# Edits to a minibinder against an archaeal HEPN domain-containing protein

The target is a HEPN domain-containing protein from unclassified Candidatus Bathyarchaeota.

Target sequence: MEDCSTNIVERHLSKAVERLRAAEKLLIDGYYEDAVSRAYYAMYHAAMAALATLNVFPRTHEGVVSEFGRRFVLTGIFQRELGRSLAEVKAARETYEYTVVAEASRSEAEHILSKARFFVKTVKGYVKAYVNGKKSKPTSSQVET

Starting binder sequence: NREEEIKFAFLIAVMIAKNAKEKGEDPKEFYEKNREKYHDAFEDFPDGFAELLDDGFDELLKLLQ

In silico complex, binder last:
């Protein structure tokens, strides 16, 4: 039976990649507010994958931002820019979702996607390296029975 | 930018060595046997990051002597 924590981590990473691809297509097609929303959820799922490696499962978006900052930024694992980017993109999504007259410009959406790309790339690399350290080789004579 | 990548590669090298130690394995042998998997984890990074990771791990091993 495979480790359930590893499965949860990998499912969050898959969703992060999927959301980022959707954000890129929406940006290209000129749907800037939708691109911002998908970029946020890409970063959200990447952060959730990282937190899942520690068995931390926040129940709110504010909890995700707070726990990511506490566990990965204040500890020095990730630079402060990643914590700021997560909070900023969350706030941008909230503005465009809940403020009927607010509109995202192309340049703002491009800037936000730049933050999301860097965030997802960096967090995904860390999480995959972490998970690789926990896996064992399937056919090694030393591994099993 | 490059300075930040070097620092991040070194932090990853420290994590790898810690994982090897937790498993009771020699860090050098552990990294050598898993090198490709660790390189693949950073496939989205610019070309040359895998070399930064190798270099960071070698530097870590020197510091541990």
């Amino acid at each position: 039976m495979e480790d359930c924590s590893t499965n949860i981590v990998e499912r969050h990473l898959s969703k992060a990649v999927e959301r980022l691809r959707a954000a890129e297509k929406l940006l290209i097609d000129g749907y800037y507010e939708d691109a911002v929303s998908r970029a946020y959820y890409a970063m959200y799922h990447a952060a959730m994958a990282a937190l899942a490696t520690l068995n931390v499962f926040p129940r709110t978006h504010e909890g995700v931002v707070s726990e990511f900052g506490r566990r990965f930024v204040l500890t020095g694992i990730f630079q402060r820019e990643l914590g700021r980017s997560l909070a900023e993109v969350k706030a941008a999504r909230e503005t465009y979702e809940y403020t009927v007259v607010a509109e995202a410009s192309r340049s703002e959406a491009e800037h936000i996607l730049s933050k999301a790309r860097f965030f997802v790339k960096t967090v995904k690399g860390y999480v995959k390296a972490y998970v690789n350290g926990k896996k064992s080789k399937p056919t090694s004579s030393q591994v099993e029975t | 930018n490059r300075e930040e990548e070097i620092k991040f590669a070194f932090l990853i090298a420290v994590m790898i060595a810690k994982n090897a130690k937790e498993k009771g394995e020699d860090p050098k042998e552990f990294y050598e046997k898993n090198r490709e998997k660790y390189h693949d984890a950073f496939e989205d990074f610019p070309d040359g990051f895998a070399e930064l990771l190798d270099d960071g791990f070698d530097e870590l091993l020197k510091l541990l002597q």

All structures and binding outcomes here are computed predictions, and none has been measured.

Variant 1. F8L is predicted to fall far short of the starting design. F8, in the binder's first helix, rests against target F78 and T122, and with leucine the binder has no reliable placement. Leucine is still hydrophobic, so the ring's size or flat face probably matters.

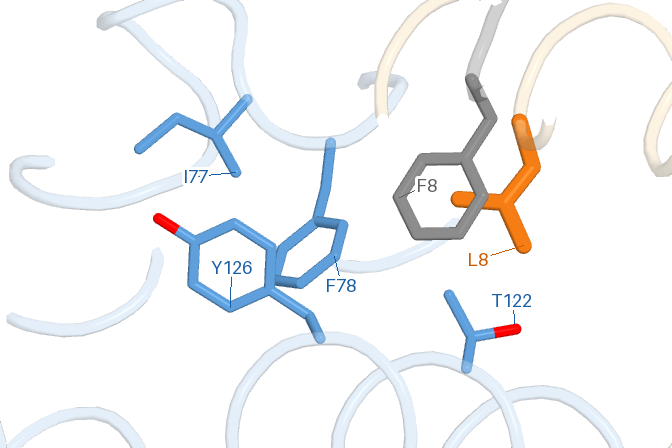
Binder edit F8L near target I77, F78, T122 and Y126, with the old side chain gray, the new one orange and target residues blue. Here and below, any dashes link polar atoms that lie close in one sampled model; only those that persist from model to model count as bonds in the text.

Variant 2. Modelled with the target, K37L appears to be a much weaker binder. K37, in the binder's second helix, makes a backbone hydrogen bond to target N132, while the variant's position is uncertain. Leucine has the same backbone, so that bond alone does not explain the loss.

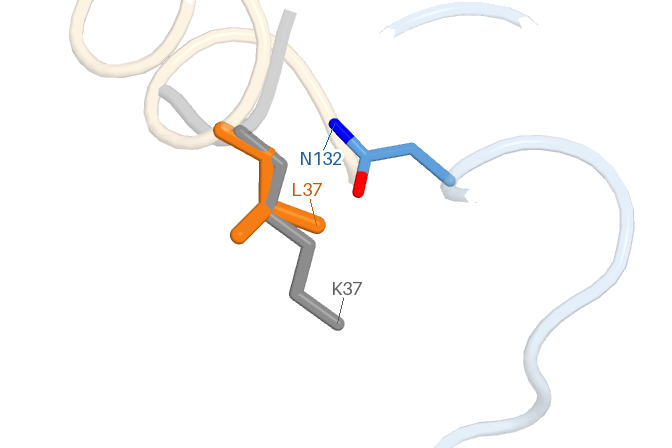
K37L, laid onto the earlier design's pose, beside target N132.

Variant 3. Predicted binding holds with K33R. Binder K33, in the second helix, only grazes target K137, and arginine finds no lasting partner. The edit keeps the charge and has little contact to lose.

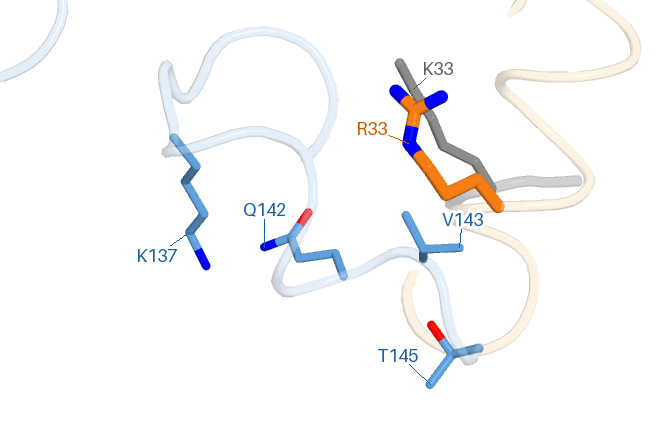
K33R near target K137, Q142, V143 and T145.

Variant 4. F8N has a far looser predicted hold than the starting design, still the best design so far. No dependable arrangement replaces the ring's contacts with target F78 and T122. Both a polar and an aliphatic replacement fare badly, suggesting that this patch needs a large aromatic.

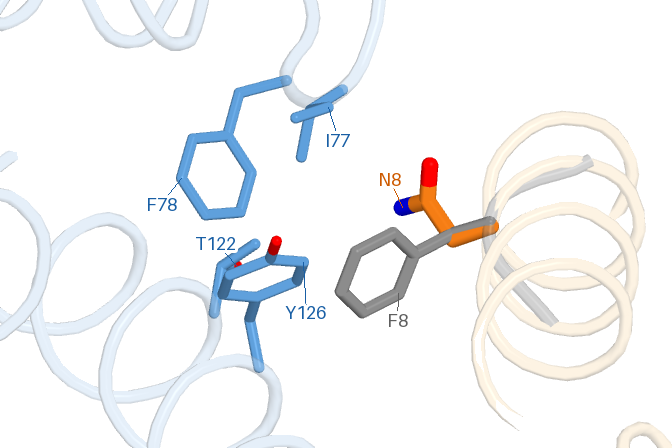
F8N, laid onto the earlier design's pose, near target I77, F78, T122 and Y126.

Variant 5. A41Y greatly loosens modelled binding. Binder A41, in the second helix, lies against target K128 and A129, and with tyrosine the complex is poorly defined. There is probably too little room here for a ring.

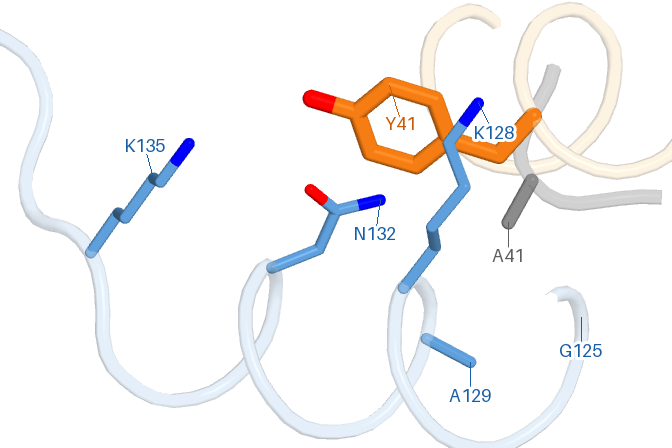
A41Y, laid onto the earlier design's pose, near target G125, K128, A129, N132 and K135.

Variant 6. E43K is predicted to underperform the best design so far by a wide margin. E43, in a binder loop, only brushes target K128, yet the variant cannot be placed with confidence. A positive charge near that lysine may be repelled.

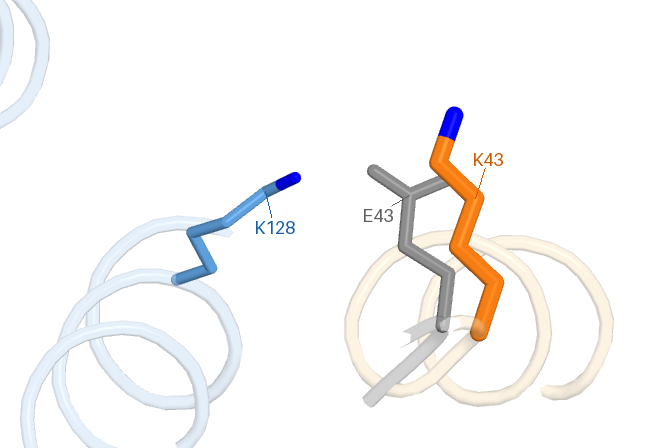
E43K, laid onto the earlier design's pose, beside target K128.

Variant 7. F45R comes out as a much weaker binder in the model. The binder's loop residue F45 leans on target K121 and T122. The variant sits differently, with arginine hydrogen-bonding to the target's T53 backbone, touching L54 and approaching the like charge of K134. The ring likely helps anchor the original placement.

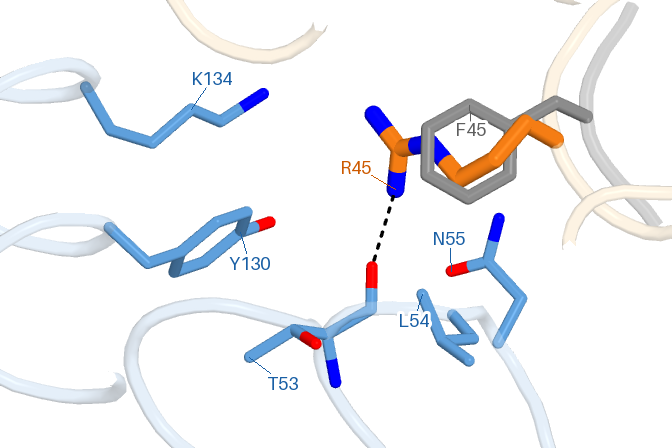
F45R, with the old binder laid onto the new pose, near target T53, L54, N55, Y130 and K134.

Variant 8. Predicted binding improves with Y38F, which is carried forward. In the binder's second helix, phenylalanine keeps tyrosine's contacts with target A129 and N132 and adds G133. Binder F30 also reaches G133 and binder K23 hydrogen-bonds to its backbone, while binder N19 loses touch with it. Removing the hydroxyl may let the binder settle closer around this glycine.

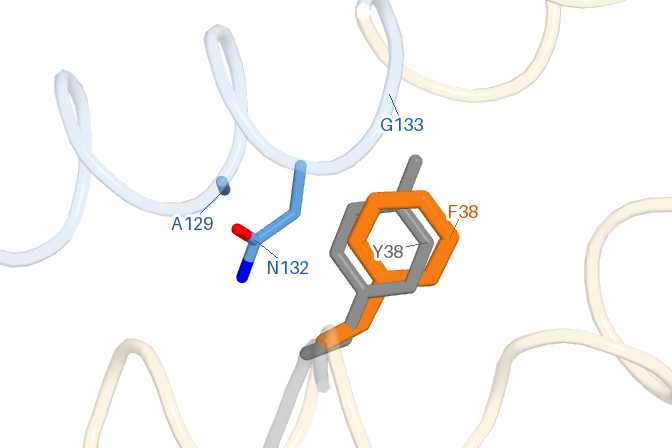
Y38F against target A129, N132 and G133.

Variant 9. K33R, now on the Y38F design, has a predicted hold neither firmer nor looser. Here binder K33 hydrogen-bonds to the target's P138 backbone and touches T139, whereas arginine just skims K137. Those loop contacts seem dispensable, and lysine stays.

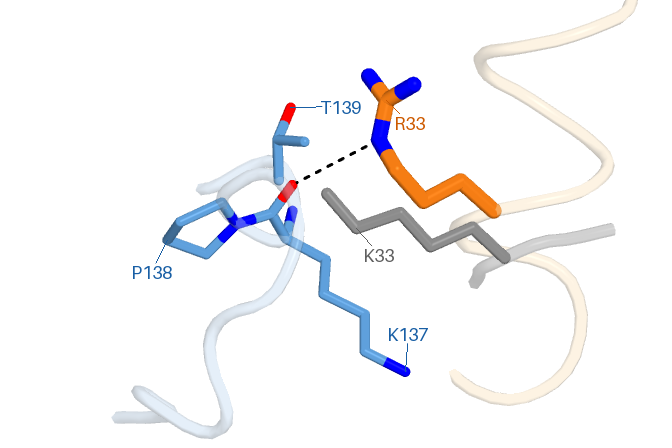
K33R near target K137, P138 and T139.

Variant 10. F42N sharply weakens computed binding. Binder F42, in the second helix, covers target G125 and A129, and with asparagine no convincing complex emerges. These small residues leave a shallow surface that a ring can cover, probably much better than a short polar amide.

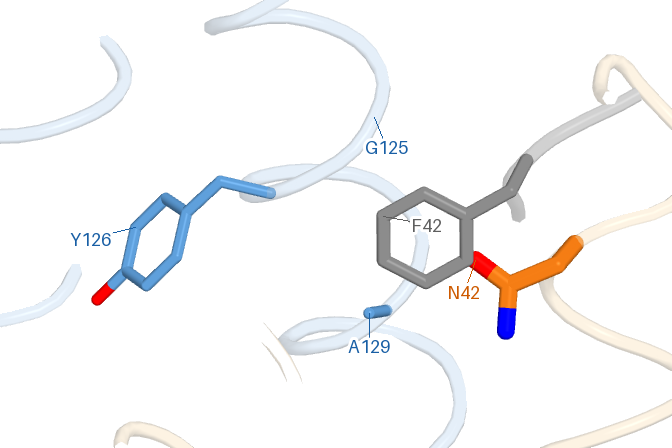
F42N near target G125, Y126 and A129.

Variant 11. E4L+M15D ranks far below the best design so far in predicted binding. In the binder's first helix, E4 has only glancing contact with target Q79, while M15 lies across Y126, A129 and Y130. The variant has no settled position. A charge on that largely nonpolar patch is a plausible cause, but the two edits are not tested separately.

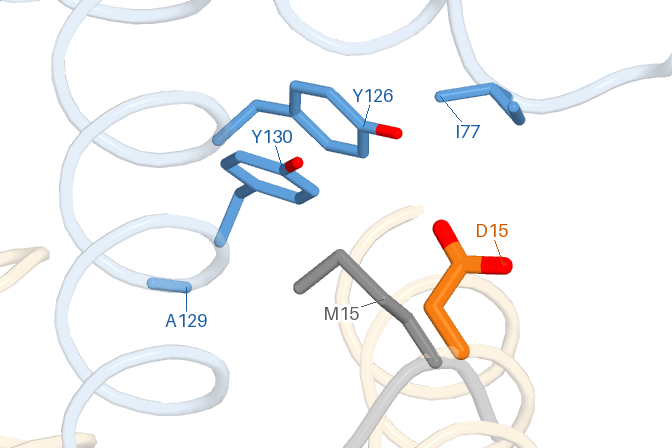
M15D near target I77, Y126, A129 and Y130.

Variant 12. I12L+D44Y looks like a far weaker binder when modelled. I12, in the binder's first helix, touches target Y126, and the binder's loop residue D44 touches target K121 and forms a salt bridge with K124. The variant's placement is unresolved. Tyrosine removes the charge pairing and leucine changes the branching, so either edit could contribute.

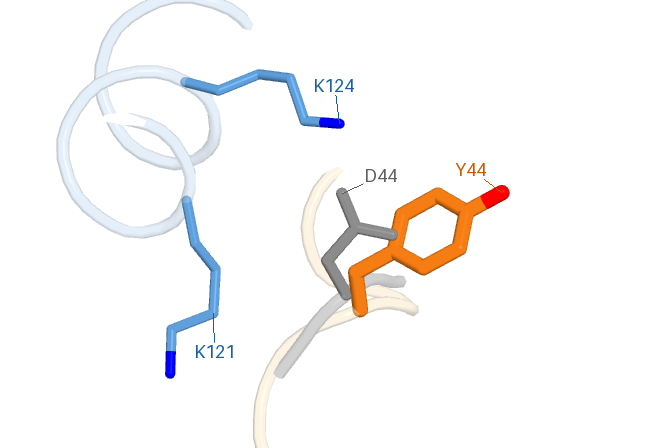
D44Y, laid onto the earlier design's pose, near target K121 and K124.

Variant 13. Predicted binding worsens with L11F+F38Y. At binder position 11, in the first helix, either side chain touches target I77. The restored Y38 keeps target A129 and N132 and hydrogen-bonds to the G133 backbone. Binder N19 regains G133, but binder F30 loses it, A41 loses target A129, and E43 loses a salt bridge with target K128. Undoing variant 8 plausibly contributes, though the share of L11F is unknown.

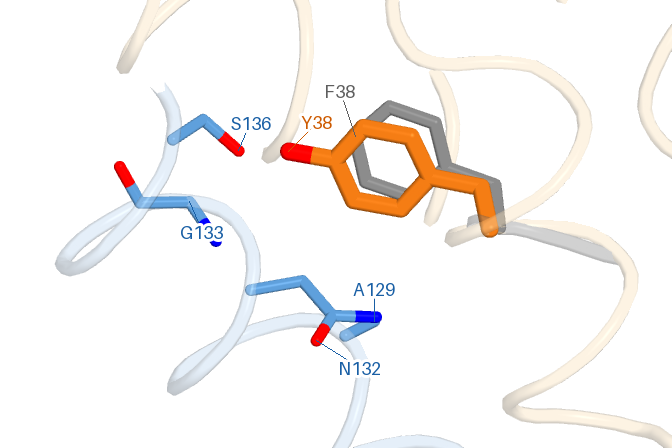
F38Y near target A129, N132, G133 and S136.

Variant 14. I12T has a firmer predicted hold than the best design so far and is kept alongside Y38F. Threonine touches target Y126 as isoleucine does, but now binder F8 and F42 also reach Y126, and binder N19 reaches Y130. The smaller side chain, still branched near the backbone, may make room for the neighbouring rings.

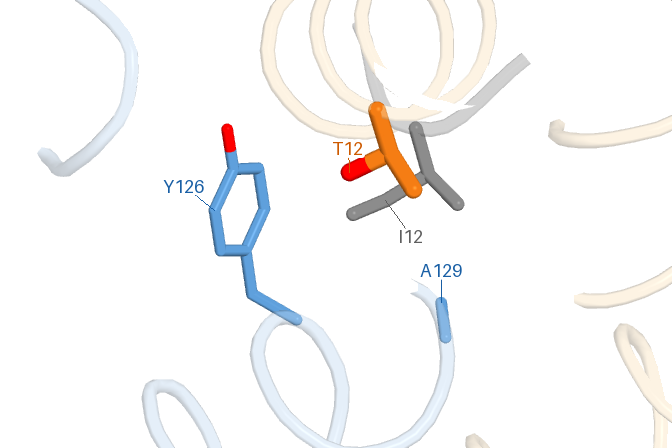
I12T near target Y126 and A129.

Variant 15. K33R, added to Y38F+I12T, preserves modelled binding and is not kept. Lysine lightly touches target P138 and T139, and arginine does the same with K137 and T139. Binder E4 gains contact with target Q79, to no evident benefit.

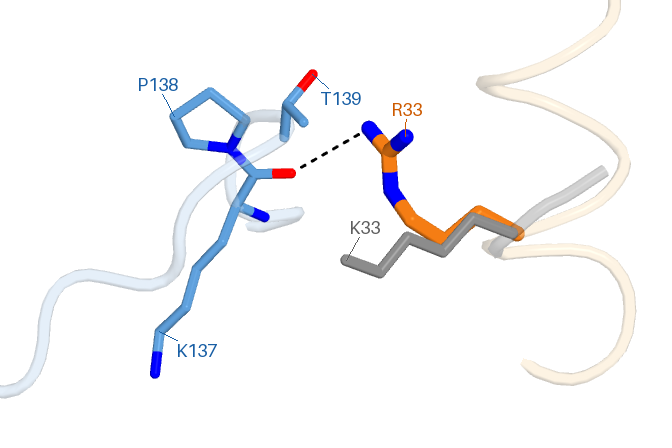
K33R near target K137, P138 and T139.

Variant 16. N34Q is predicted to trail the best design so far badly. N34, in the binder's second helix, hydrogen-bonds to target S136. With glutamine the binder lies differently, and the amide bonds to the target's L74 backbone instead. One extra methylene may spoil the geometry of the original bond.

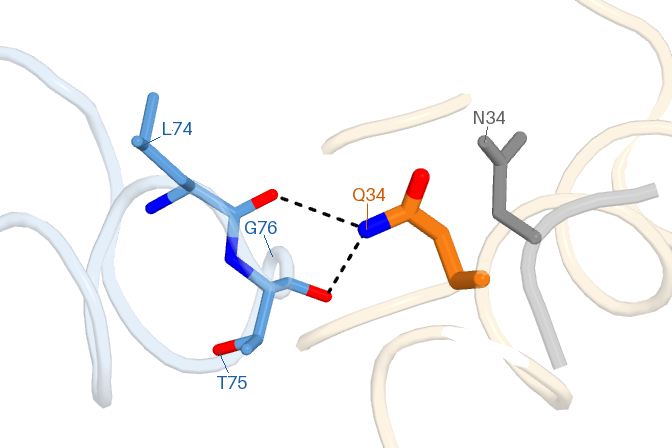
N34Q, with the old binder laid onto the new pose, near target L74, T75 and G76.

Variant 17. E43R is modelled as a far weaker binder. In the best design so far, binder E43 forms a salt bridge with target K128, and arginine puts a like charge there instead. Together with E43K, this suggests that repulsion from K128 is costly.

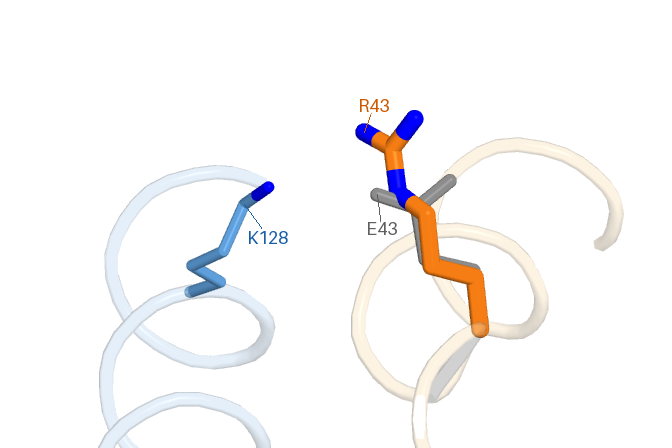
E43R beside target K128.

Variant 18. Predicted binding drops steeply with D44A. Binder D44 touches target K121 and pairs with K124, and with alanine the model finds no trustworthy arrangement. This single edit points to the acid's importance, and its loss could also account for variant 12.

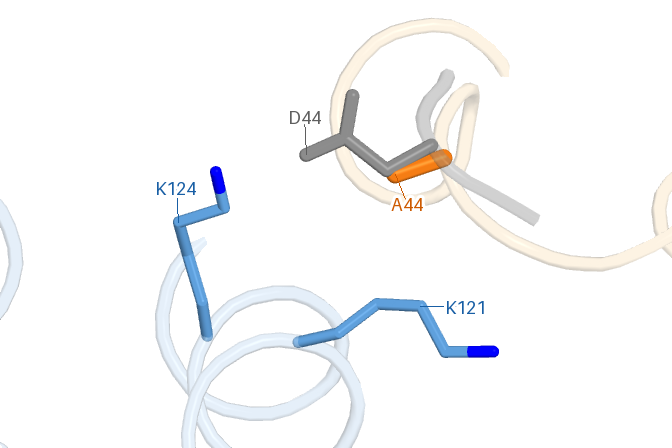
D44A, laid onto the earlier design's pose, near target K121 and K124.

Variant 19. L11S+N19L tightens predicted binding, and both first-helix edits are kept. Binder L11 touches target G76 and I77, whereas serine keeps I77 and hydrogen-bonds to the G76 backbone. Binder L19 keeps asparagine's contacts with target Y130 and K134 and adds G133. Elsewhere, binder E4 gains target Q79, binder K23 trades its bond to the G133 backbone for contact with K134, and binder F38 loses target N132. A hydroxyl suits exposed loop backbone, and leucine suits a tyrosine ring and a lysine's aliphatic stem, but neither edit can be credited alone.

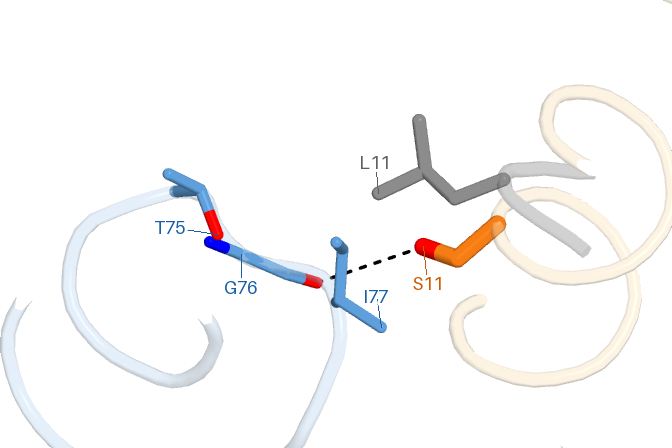
L11S near target T75, G76 and I77.

The best design overall is Y38F+I12T+L11S+N19L. It is predicted to bind far better than the starting design, with a confidently modelled interface.

Final binder sequence: NREEEIKFAFSTAVMIAKLAKEKGEDPKEFYEKNREKFHDAFEDFPDGFAELLDDGFDELLKLLQ

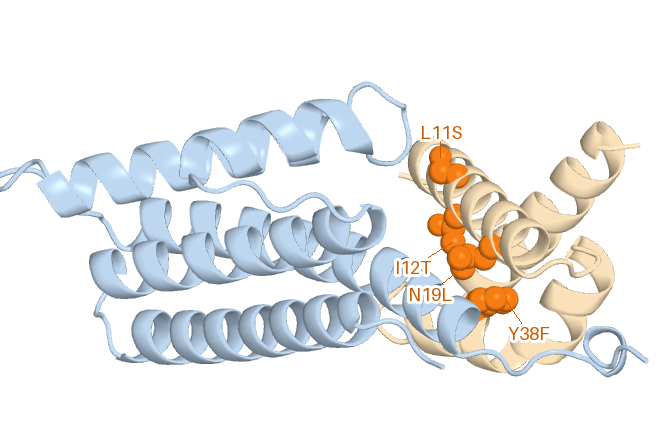
The whole final complex, with the target pale blue, the binder pale orange and side chains that differ from the start as orange spheres.

The predictions favor a binder that covers the target's helical surface from K121 to K134 with nonpolar side chains. Binder F8 meets target F78, T122 and Y126, F42 covers G125, Y126 and A129, and F45 rests on K121 and T122. Binder M15 spans target Y126, A129 and Y130, and position 38 does better as phenylalanine than as tyrosine beside A129 and G133. Small side chains are favored at binder positions 41 and 12, with alanine against target K128 and A129 and threonine near Y126.

Around this core, the predictions favor binder acids E43 and D44 opposite target K128 and K124, binder N34 bonding to target S136, and binder K37 beside target N132. Binder S11, at the target's G76 and I77, and L19, by Y130 and K134, are supported only as a pair. Binder position 33 accepts lysine or arginine. The changes to avoid are replacing the rings at binder positions 8, 42 and 45, adding bulk at 41, lengthening 34, putting leucine at 37 or a positive charge at 43, and removing the acid at 44.